# Mutational analysis of an antibody Fv against a Spodoptera FLYWCH-type domain-containing protein

The starting design is an antibody Fv modelled against a FLYWCH-type domain-containing protein from Spodoptera, possibly a single domain of it. All structures and binding effects here are predicted, not measured.

Target: MGIGVHIERICVGKQRKQLIMISNYTFARTTTDDRYWNCSKKYSTKCPAKLRFSDSGALLHYELEHNHEPPSYFKTKAGHYVKLS

Starting design: VH: DVQLQESGPSLVKPSQTLSLTCSVTGDSVKTNFWSWIRKFPGNRLEYMGYVTRSGGARYNPSLKSRISITRDTSKNQYYLDLNSVTTEDTATYYCANWNGYYWGQGTLVTVSA VL: DIVLTQSPATLSVTPGNSVSLSCRASQSVYLQLHWYQQKSHESPRLLIKYIPKLMSGIPSRFSGSGSGTDFTLSINSVETEDFGMYFCQQRYGYLRTFGGGTKLEIK

Here is the predicted structure of the unmutated complex.
């Protein structure tokens, strides 16, 4: 069990897009490289938040400062997330 | 280099509206979120609310009926209006950016007959 | 509302000694906790953003630890410029709240 950052990997929508959720904020992979994650709002608000993982999955670097309010999500009974408008 | 400066009256009578201006240099009021915070005698800090980049605002529920935070992007300023003040609203008022990196110097507002 | 409880209210220390300041949240705020310092007649100064990230220009004798509901600001070898008020602030909810403060004073 992690004693620091509560990091949750979530699935969003019917496509089951994998995101990382921290404190109701979400992060998406920048490429096929699982080490680099940017805030889901990077391109819409130029949000600076990001995560960097080692090859072994350890969190090496993070910026948790966001420039927007967290998006709203609803967690279904099946455990999937749906973004609310 | 971002700088914020509060301006407005230092003395307000009970039942009147307290109105303050925050002037921002080095950053855009239009593209960022901006906060008002106050410090009461006895060193208690209270987060009052903030204005978003869309111009909407979010308020502390304890103040919701009396508070308005607005902005003027052409002047690069944002504002606090607090209605129906009482002596309990006496405090030092600060403007700050949303992430808390930059604060104004603070302005003491005394509410007194 | 997320309530932050700081203890002790006042902490007297001889320069050179180390201290720890406590901040406890009424519910989990994960790492979304800031520490501010405020000296007399000054505006608050951000020391630590999003535990444990120390702000640029803040001496390395300051450190933040904890997560969830229990947080600590540590000052190794307190210096005379460190005396003043210390506040925690949670930023998990849209309604940001502050702790009641700890006054660090010379013994």
């Amino acid at each position: 069990m992690g004693i620091g950052v509560h990091i949750e990997r979530i699935c969003v929508g019917k496509q089951r897009k994998q995101l990382i959720m921290i404190s109701n904020y979400t992060f998406a992979r920048t490429t096929t490289d699982d080490r680099y994650w940017n805030c889901s709002k990077k391109y819409s608000t130029k949000c600076p938040a990001k995560l960097r993982f080692s090859d072994s999955g350890a969190l090496l670097h993070y910026e948790l400062e966001h420039n927007h309010e967290p998006p709203s999500y609803f967690k279904t009974k099946a455990g999937h997330y749906v973004k609310l408008s | 280099d971002v700088q914020l400066q509060e301006s407005g009256p230092s003395l307000v009578k009970p039942s009147q509206t307290l109105s303050l201006t925050c002037s921002v240099t080095g950053d855009s009021v239009k593209t960022n979120f901006w906060s008002w915070i106050r410090k009461f005698p006895g060193n208690r800090l209270e987060y009052m609310g903030y204005v978003t980049r869309s111009g909407g605002a979010r308020y502390n529920p304890s103040l919701k009926s009396r508070i308005s935070i607005t902005r003027d992007t052409s002047k690069n300023q944002y504002y606090l209006d607090l209605n129906s003040v009482t002596t309990e609203d006496t405090a030092t008022y600060y403007c700050a950016n949303w992430n808390g990196y930059y604060w104004g110097q603070g302005t003491l507002v005394t509410v007194s007959a | 509302d997320i309530v932050l409880t700081q203890s002790p209210a006042t902490l007297s220390v001889t320069p050179g000694n180390s201290v720890s300041l406590s901040c406890r949240a009424s519910q989990s705020v994960y790492l979304q906790l800031h520490w501010y310092q405020q000296k007399s007649h000054e505006s608050p100064r951000l020391l630590i953003k999003y535990i444990p990230k120390l702000m640029s220009g803040i001496p390395s004798r300051f450190s933040g630890s904890g997560s969830g509901t229990d947080f600590t600001l540590s000052i190794n070898s307190v210096e005379t410029e460190d005396f003043g008020m210390y506040f925690c602030q949670q930023r998990y909810g849209y309604l940001r709240t502050f702790g009641g403060g700890t006054k660090l004073e010379i013994k």

Residues are numbered sequentially along each chain, not by an antibody scheme. The heavy chain covers the target loop from E65 to E69, with Y101 and N99 at target E65, and F33, Y50, R58 and W98 around target E69. The light chain meets target residues G4 to H6, S23, N24 and Y62 to E65. Each mutant is compared with the template, meaning the best design so far.

## 1. Heavy-chain Y50R, light-chain L31G

Heavy-chain Y50 hydrogen-bonds to and rests against target E69, while light-chain L31 lies against target V5 and L64. In a word, predicted binding is worse. The mutant cannot be placed reliably on the target, so the cause is unclear, though losing either the aromatic ring or the hydrophobic side chain could contribute. The template is unchanged.

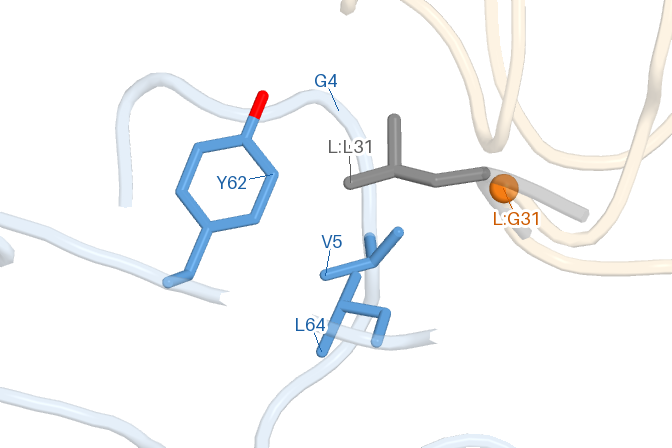
Light-chain L31G near target V5 and L64, with the old side chain gray, the new one orange and target residues blue. Dashes in these pictures mark polar contacts in a single prediction; only those that persist from model to model count as bonds in the text.

## 2. Light-chain L31I and I51L

L31 touches target V5 and L64, and the backbone of I51 hydrogen-bonds to target Y62. Together, the mutations have essentially no effect on predicted binding. I31 keeps both hydrophobic partners, while L51 only grazes Y62, suggesting that the backbone bond matters little. Neither mutation is kept.

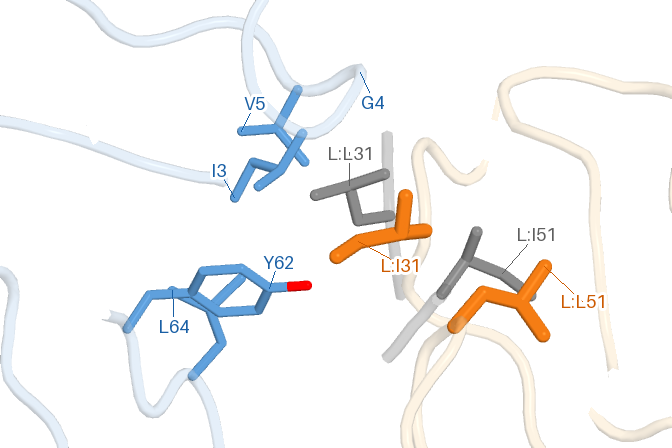
Light-chain L31I and I51L near target V5, Y62 and L64.

## 3. Heavy-chain F33Y, light-chain L31V

Heavy-chain F33 sits against target H68 and E69, and light-chain L31 against target V5 and L64. The prediction for this pair is an improvement, and the mutant becomes the template.

Y33 keeps the same partners, while the shorter V31 reaches only V5. At target E65, heavy-chain N99 loses its hydrogen bond and light-chain K49 trades its salt bridge for packing. These contacts do not explain the gain.

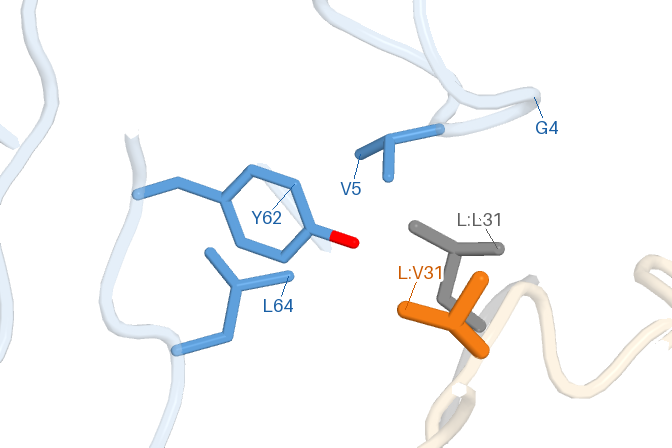
Light-chain L31V near target V5 and L64.

## 4. Heavy-chain Y101D, light-chain Y30G

Heavy-chain Y101 packs against and hydrogen-bonds to target E65, and light-chain Y30 rests on target H6. With both replaced, the Fv is expected to grip more loosely than the template, which is retained.

D101 has no stable partner, and G30 only brushes target V5 and S23. Heavy-chain N99 and light-chain K49 recover their bonds to E65, but light-chain V31 leaves V5. An aspartate near E65 is plausibly repelled, although the loss of the Y30 ring may also count.

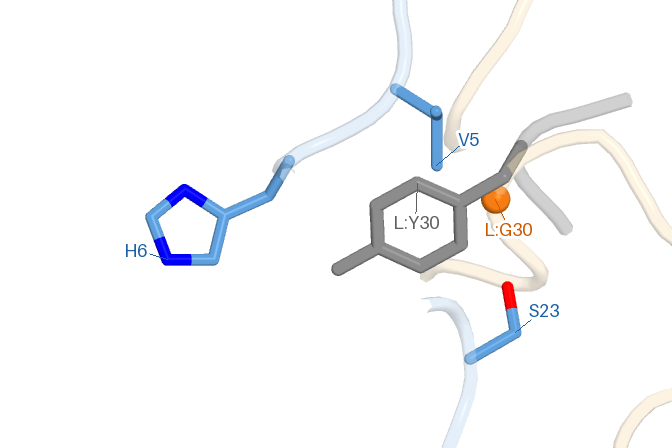
Light-chain Y30G near target V5, H6 and S23.

## 5. Light-chain Q32R and K49S

Q32 lies against target S23, while the framework residue K49 forms a salt bridge with target E63 and touches E65. The predicted result is, in short, far worse, and both mutations are dropped. No dependable bound structure emerges. Serine may leave the glutamates short of a positive partner, or arginine may crowd S23.

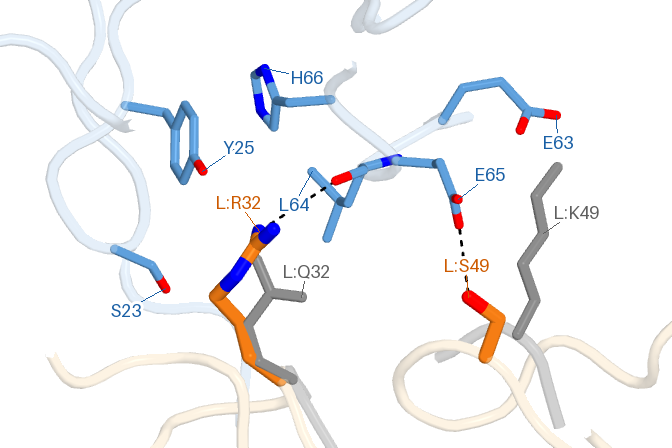
Light-chain Q32R and K49S near target S23, E63 and E65.

## 6. Heavy-chain Y33H, light-chain Y92N

Heavy-chain Y33 covers target H68 and E69, and light-chain Y92 leans on target S23. These mutations impair predicted binding and are not adopted. H33 now hydrogen-bonds to the backbone of target N67, and N92 to S23. The new polar bonds apparently do not make up for the packing of the larger rings.

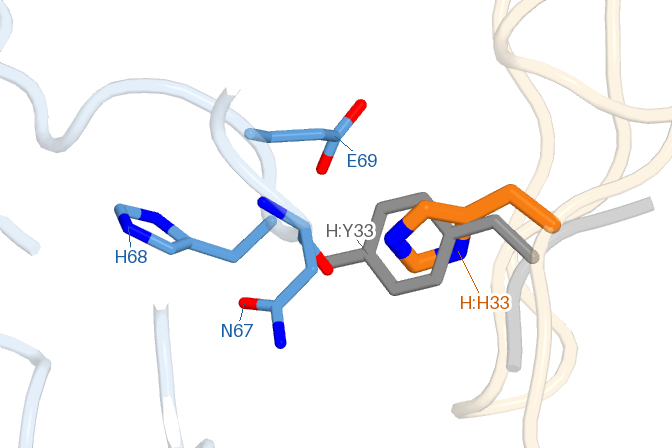
Heavy-chain Y33H near target N67, H68 and E69.

## 7. Heavy-chain R58Q and N99K

R58 lies along target E69 and forms a salt bridge with it, while N99 touches target E65 and hydrogen-bonds to the backbone of H66. The computed outcome is a large setback, leaving the template in place. The mutant's position on the target is uncertain. Glutamine removes a charge that complements E69, and lysine may be too long to preserve the backbone bond.

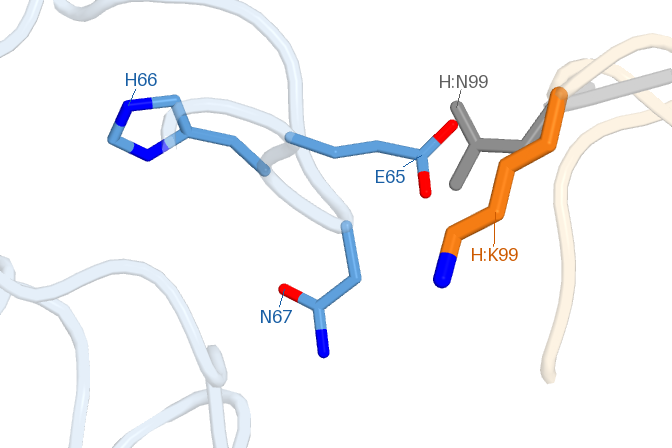
Heavy-chain N99K near target E65, H66 and N67.

## 8. Heavy-chain T52L, light-chain Y30D

Heavy-chain T52 scarcely reaches target E69, and light-chain Y30 rests on target H6. Once both are changed, the Fv is predicted to hold the target more tightly, and this mutant becomes the template.

L52 packs against E69, while D30 hydrogen-bonds to target S23 and the backbone of H6. Leucine probably fills space beside the glutamate, and aspartate offers hydrogen-bond acceptors that glycine lacked in mutant 4. Either or both could account for the gain.

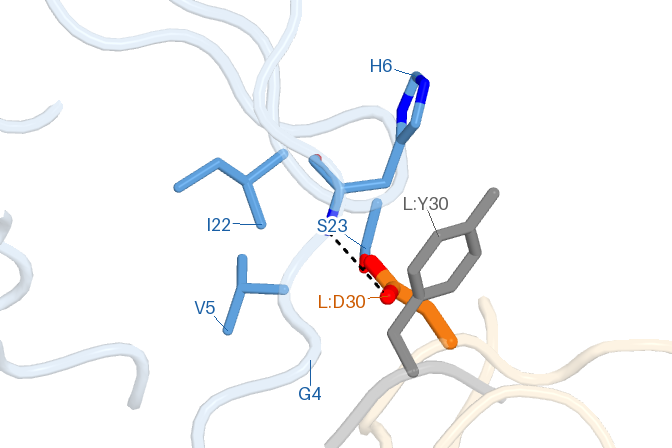
Light-chain Y30D near target H6 and S23.

## 9. Heavy-chain Y33W and Y101L

In the template, Y33 touches target H68, and Y101 packs against and hydrogen-bonds to target E65. Put briefly, predicted binding is much worse, and the pair is discarded. The model finds no convincing placement. Tryptophan may be too bulky beside H68, and leucine offers E65 no polar partner.

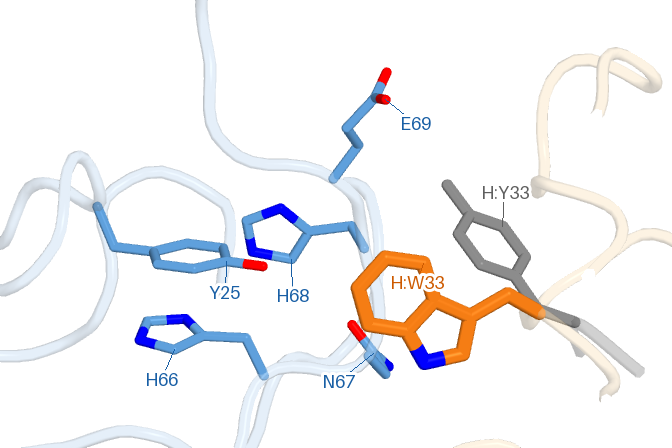
Heavy-chain Y33W near target N67, H68 and E69.

## 10. Heavy-chain R58N, light-chain G93K

Heavy-chain R58 packs and pairs charges with target E69, whereas light-chain G93 has no lasting target contact. The mutations sharply impair predicted binding, so the template stands.

N58 makes only a hydrogen bond to E69, and K93 finds no partner. Together with mutant 7, this suggests that a neutral amide cannot replace the arginine, though removing the glycine could also strain the light-chain loop.

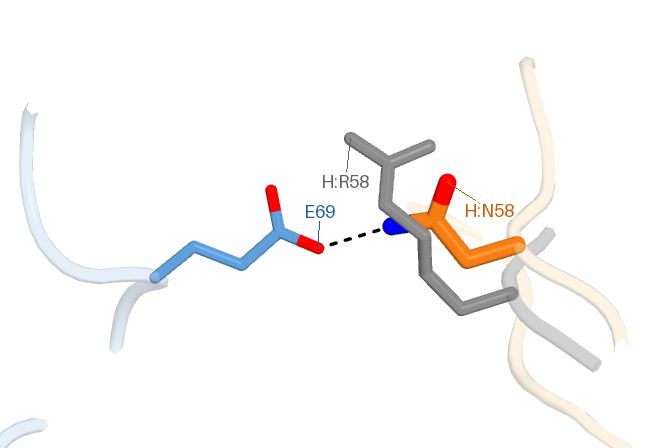
Heavy-chain R58N beside target E69.

## 11. Heavy-chain W98Q, light-chain P52L

Heavy-chain W98 spans target N67, H68 and E69, while light-chain P52 only grazes target Y62. This pair is a major predicted setback and is not kept. No reliable complex is obtained. Loss of the broad tryptophan surface is the likelier cause, but replacing proline may also reshape its loop.

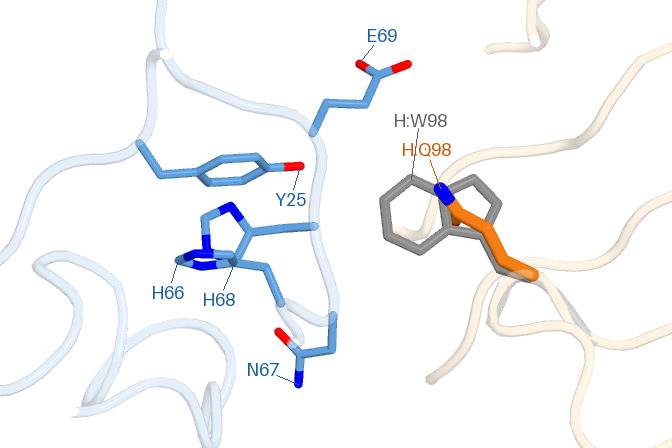
Heavy-chain W98Q laid onto the template's pose, near target N67, H68 and E69.

## 12. Heavy-chain R53Y, light-chain K53F

Heavy-chain R53 touches target T45 and N67 and hydrogen-bonds to the N67 backbone. Light-chain K53 lies against target Y62 and hydrogen-bonds to its backbone. The mutant is expected to grip far more loosely than the template and is set aside.

Y53 keeps T45 and the backbone bond. F53 still touches Y62 but cannot hydrogen-bond, and light-chain K49 loses its salt bridge to target E63. Weaker polar pairing along this target strand may be responsible.

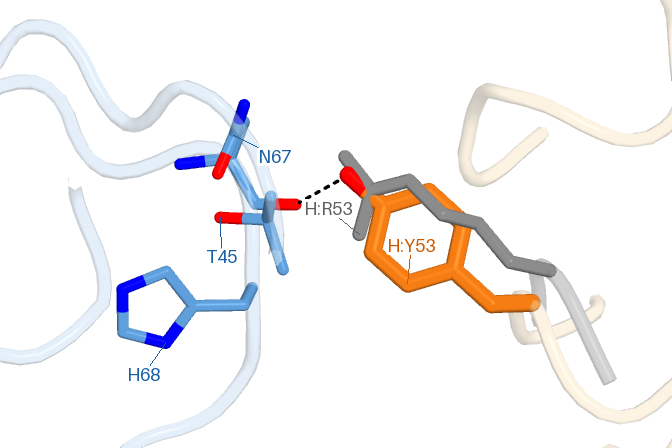
Heavy-chain R53Y near target T45, N67 and H68.

## 13. Heavy-chain Y101D, light-chain V31T

Heavy-chain Y101 engages target E65 through packing and a hydrogen bond, and light-chain V31 touches target V5. The prediction is far worse, so neither mutation is carried forward.

T31 still meets V5, but D101 again has no stable partner, and light-chain K49 loses its salt bridge to target E63. The recurrence points to charge repulsion at E65, although threonine's polarity may add a cost.

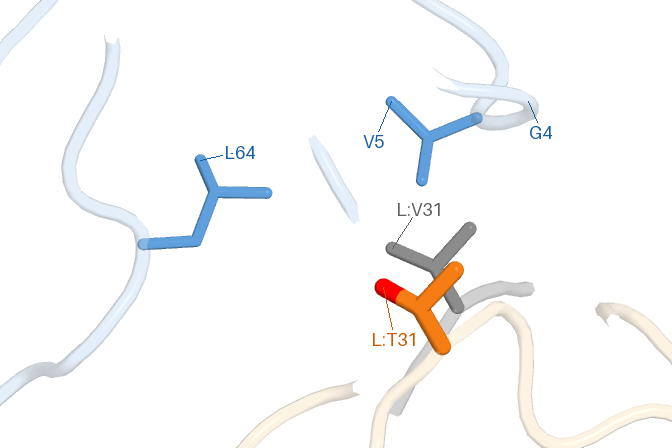
Light-chain V31T near target G4, V5 and L64.

## 14. Heavy-chain R53S, light-chain Y50I

Heavy-chain R53 contacts target T45 and N67, and light-chain Y50 lies over target L64 and E65. These mutations leave predicted binding about the same, and the template is retained.

S53 loses the arginine's contacts, I50 keeps both partners, and light-chain Y94 now meets target E69 and P70. The arginine therefore seems dispensable here, and an aliphatic side chain appears adequate against L64.

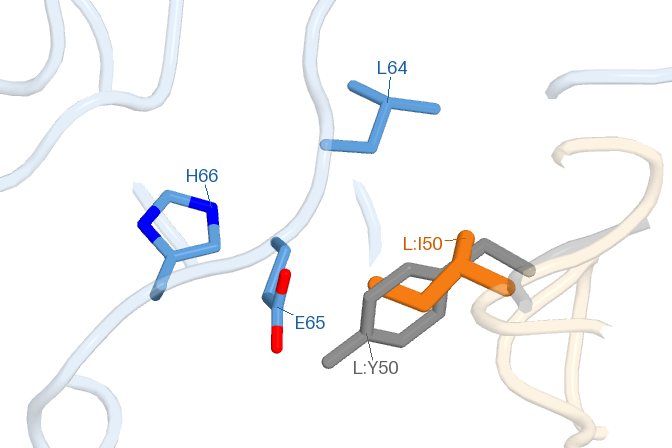
Light-chain Y50I near target L64, E65 and H66.

## 15. Heavy-chain Y50K, light-chain Y50F

Heavy-chain Y50 packs against and hydrogen-bonds to target E69, while light-chain Y50 covers target L64 and E65. The modelled result is a large setback, and the pair is dropped.

Light-chain F50 keeps its partners, and heavy-chain K50 forms a salt bridge with E69. However, heavy-chain Y33 shifts from target H68 to N67, and heavy-chain R58 no longer packs on E69. As mutant 1 also suggests, positive charge may not replace the shape of the heavy-chain tyrosine.

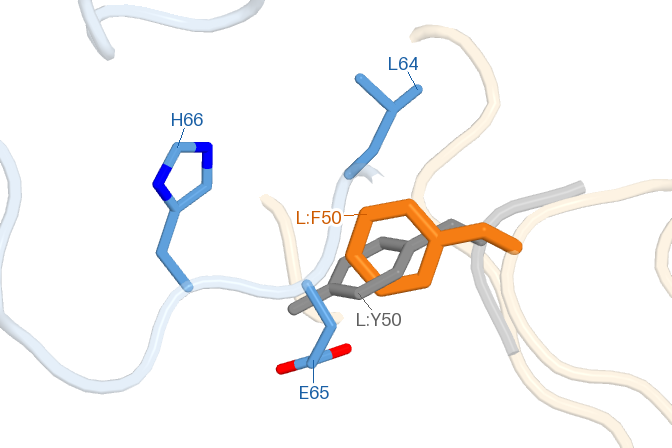
Light-chain Y50F near target L64, E65 and H66.

## 16. Heavy-chain Y101R, light-chain Y94R

Heavy-chain Y101 rests against and hydrogen-bonds to target E65, while light-chain Y94 has no persistent target contact. With both mutations, the Fv is predicted to grip more tightly, and the mutant becomes the template.

R101 forms a salt bridge with E65, while R94 has no stable partner. Charge pairing is the likely explanation and fits the poorer mutants carrying aspartate or leucine at 101, though an indirect effect of R94 remains possible.

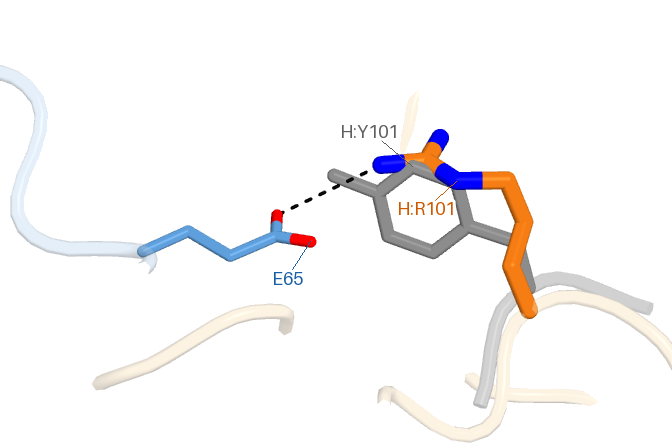
Heavy-chain Y101R beside target E65.

## The final design

Mutant 16 is the best overall, carrying heavy-chain F33Y, T52L and Y101R and light-chain Y30D, L31V and Y94R. Its predicted binding is far better than that of the starting design, and its modelled interface is moderately confident.

Final design: VH: DVQLQESGPSLVKPSQTLSLTCSVTGDSVKTNYWSWIRKFPGNRLEYMGYVLRSGGARYNPSLKSRISITRDTSKNQYYLDLNSVTTEDTATYYCANWNGRYWGQGTLVTVSA VL: DIVLTQSPATLSVTPGNSVSLSCRASQSVDVQLHWYQQKSHESPRLLIKYIPKLMSGIPSRFSGSGSGTDFTLSINSVETEDFGMYFCQQRYGRLRTFGGGTKLEIK

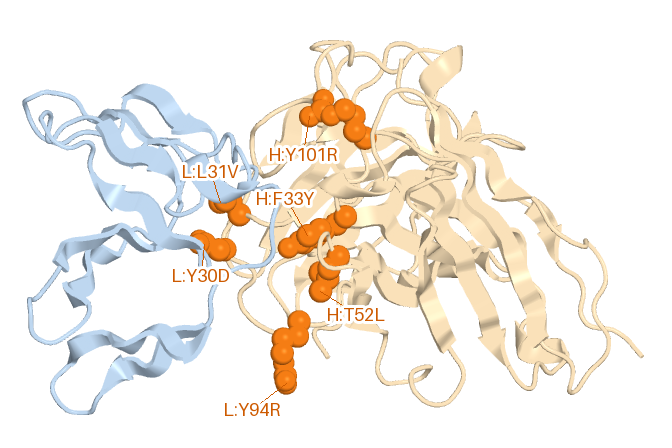
The whole final complex, with the target pale blue, the binder pale orange and side chains that differ from the start as orange spheres.

## What the predictions favor

Because mutations come in pairs, preferences at single positions are inferences. The predictions favor positive charge at target E63, E65 and E69, supplied by light-chain K49 and heavy-chain R101 and R58. They also favor close packing around target N67 to E69, from heavy-chain Y33, Y50, L52 and W98, with heavy-chain N99 bonding to the target H66 backbone.

On the light chain, the favored residues are a small hydrogen-bond acceptor at 30 for target H6 and S23, an aliphatic side chain at 31 for target V5, tyrosine at 92 for target S23, and lysine at 53 beside target Y62. Heavy-chain 53 tolerates serine and light-chain 50 isoleucine, at least together.

The predictions argue against acidic or purely hydrophobic residues at heavy-chain 101, neutral amides at heavy-chain 58, basic residues at heavy-chain 50, and histidine or tryptophan at heavy-chain 33. Added charge appears to suit this target only where the surrounding packing survives.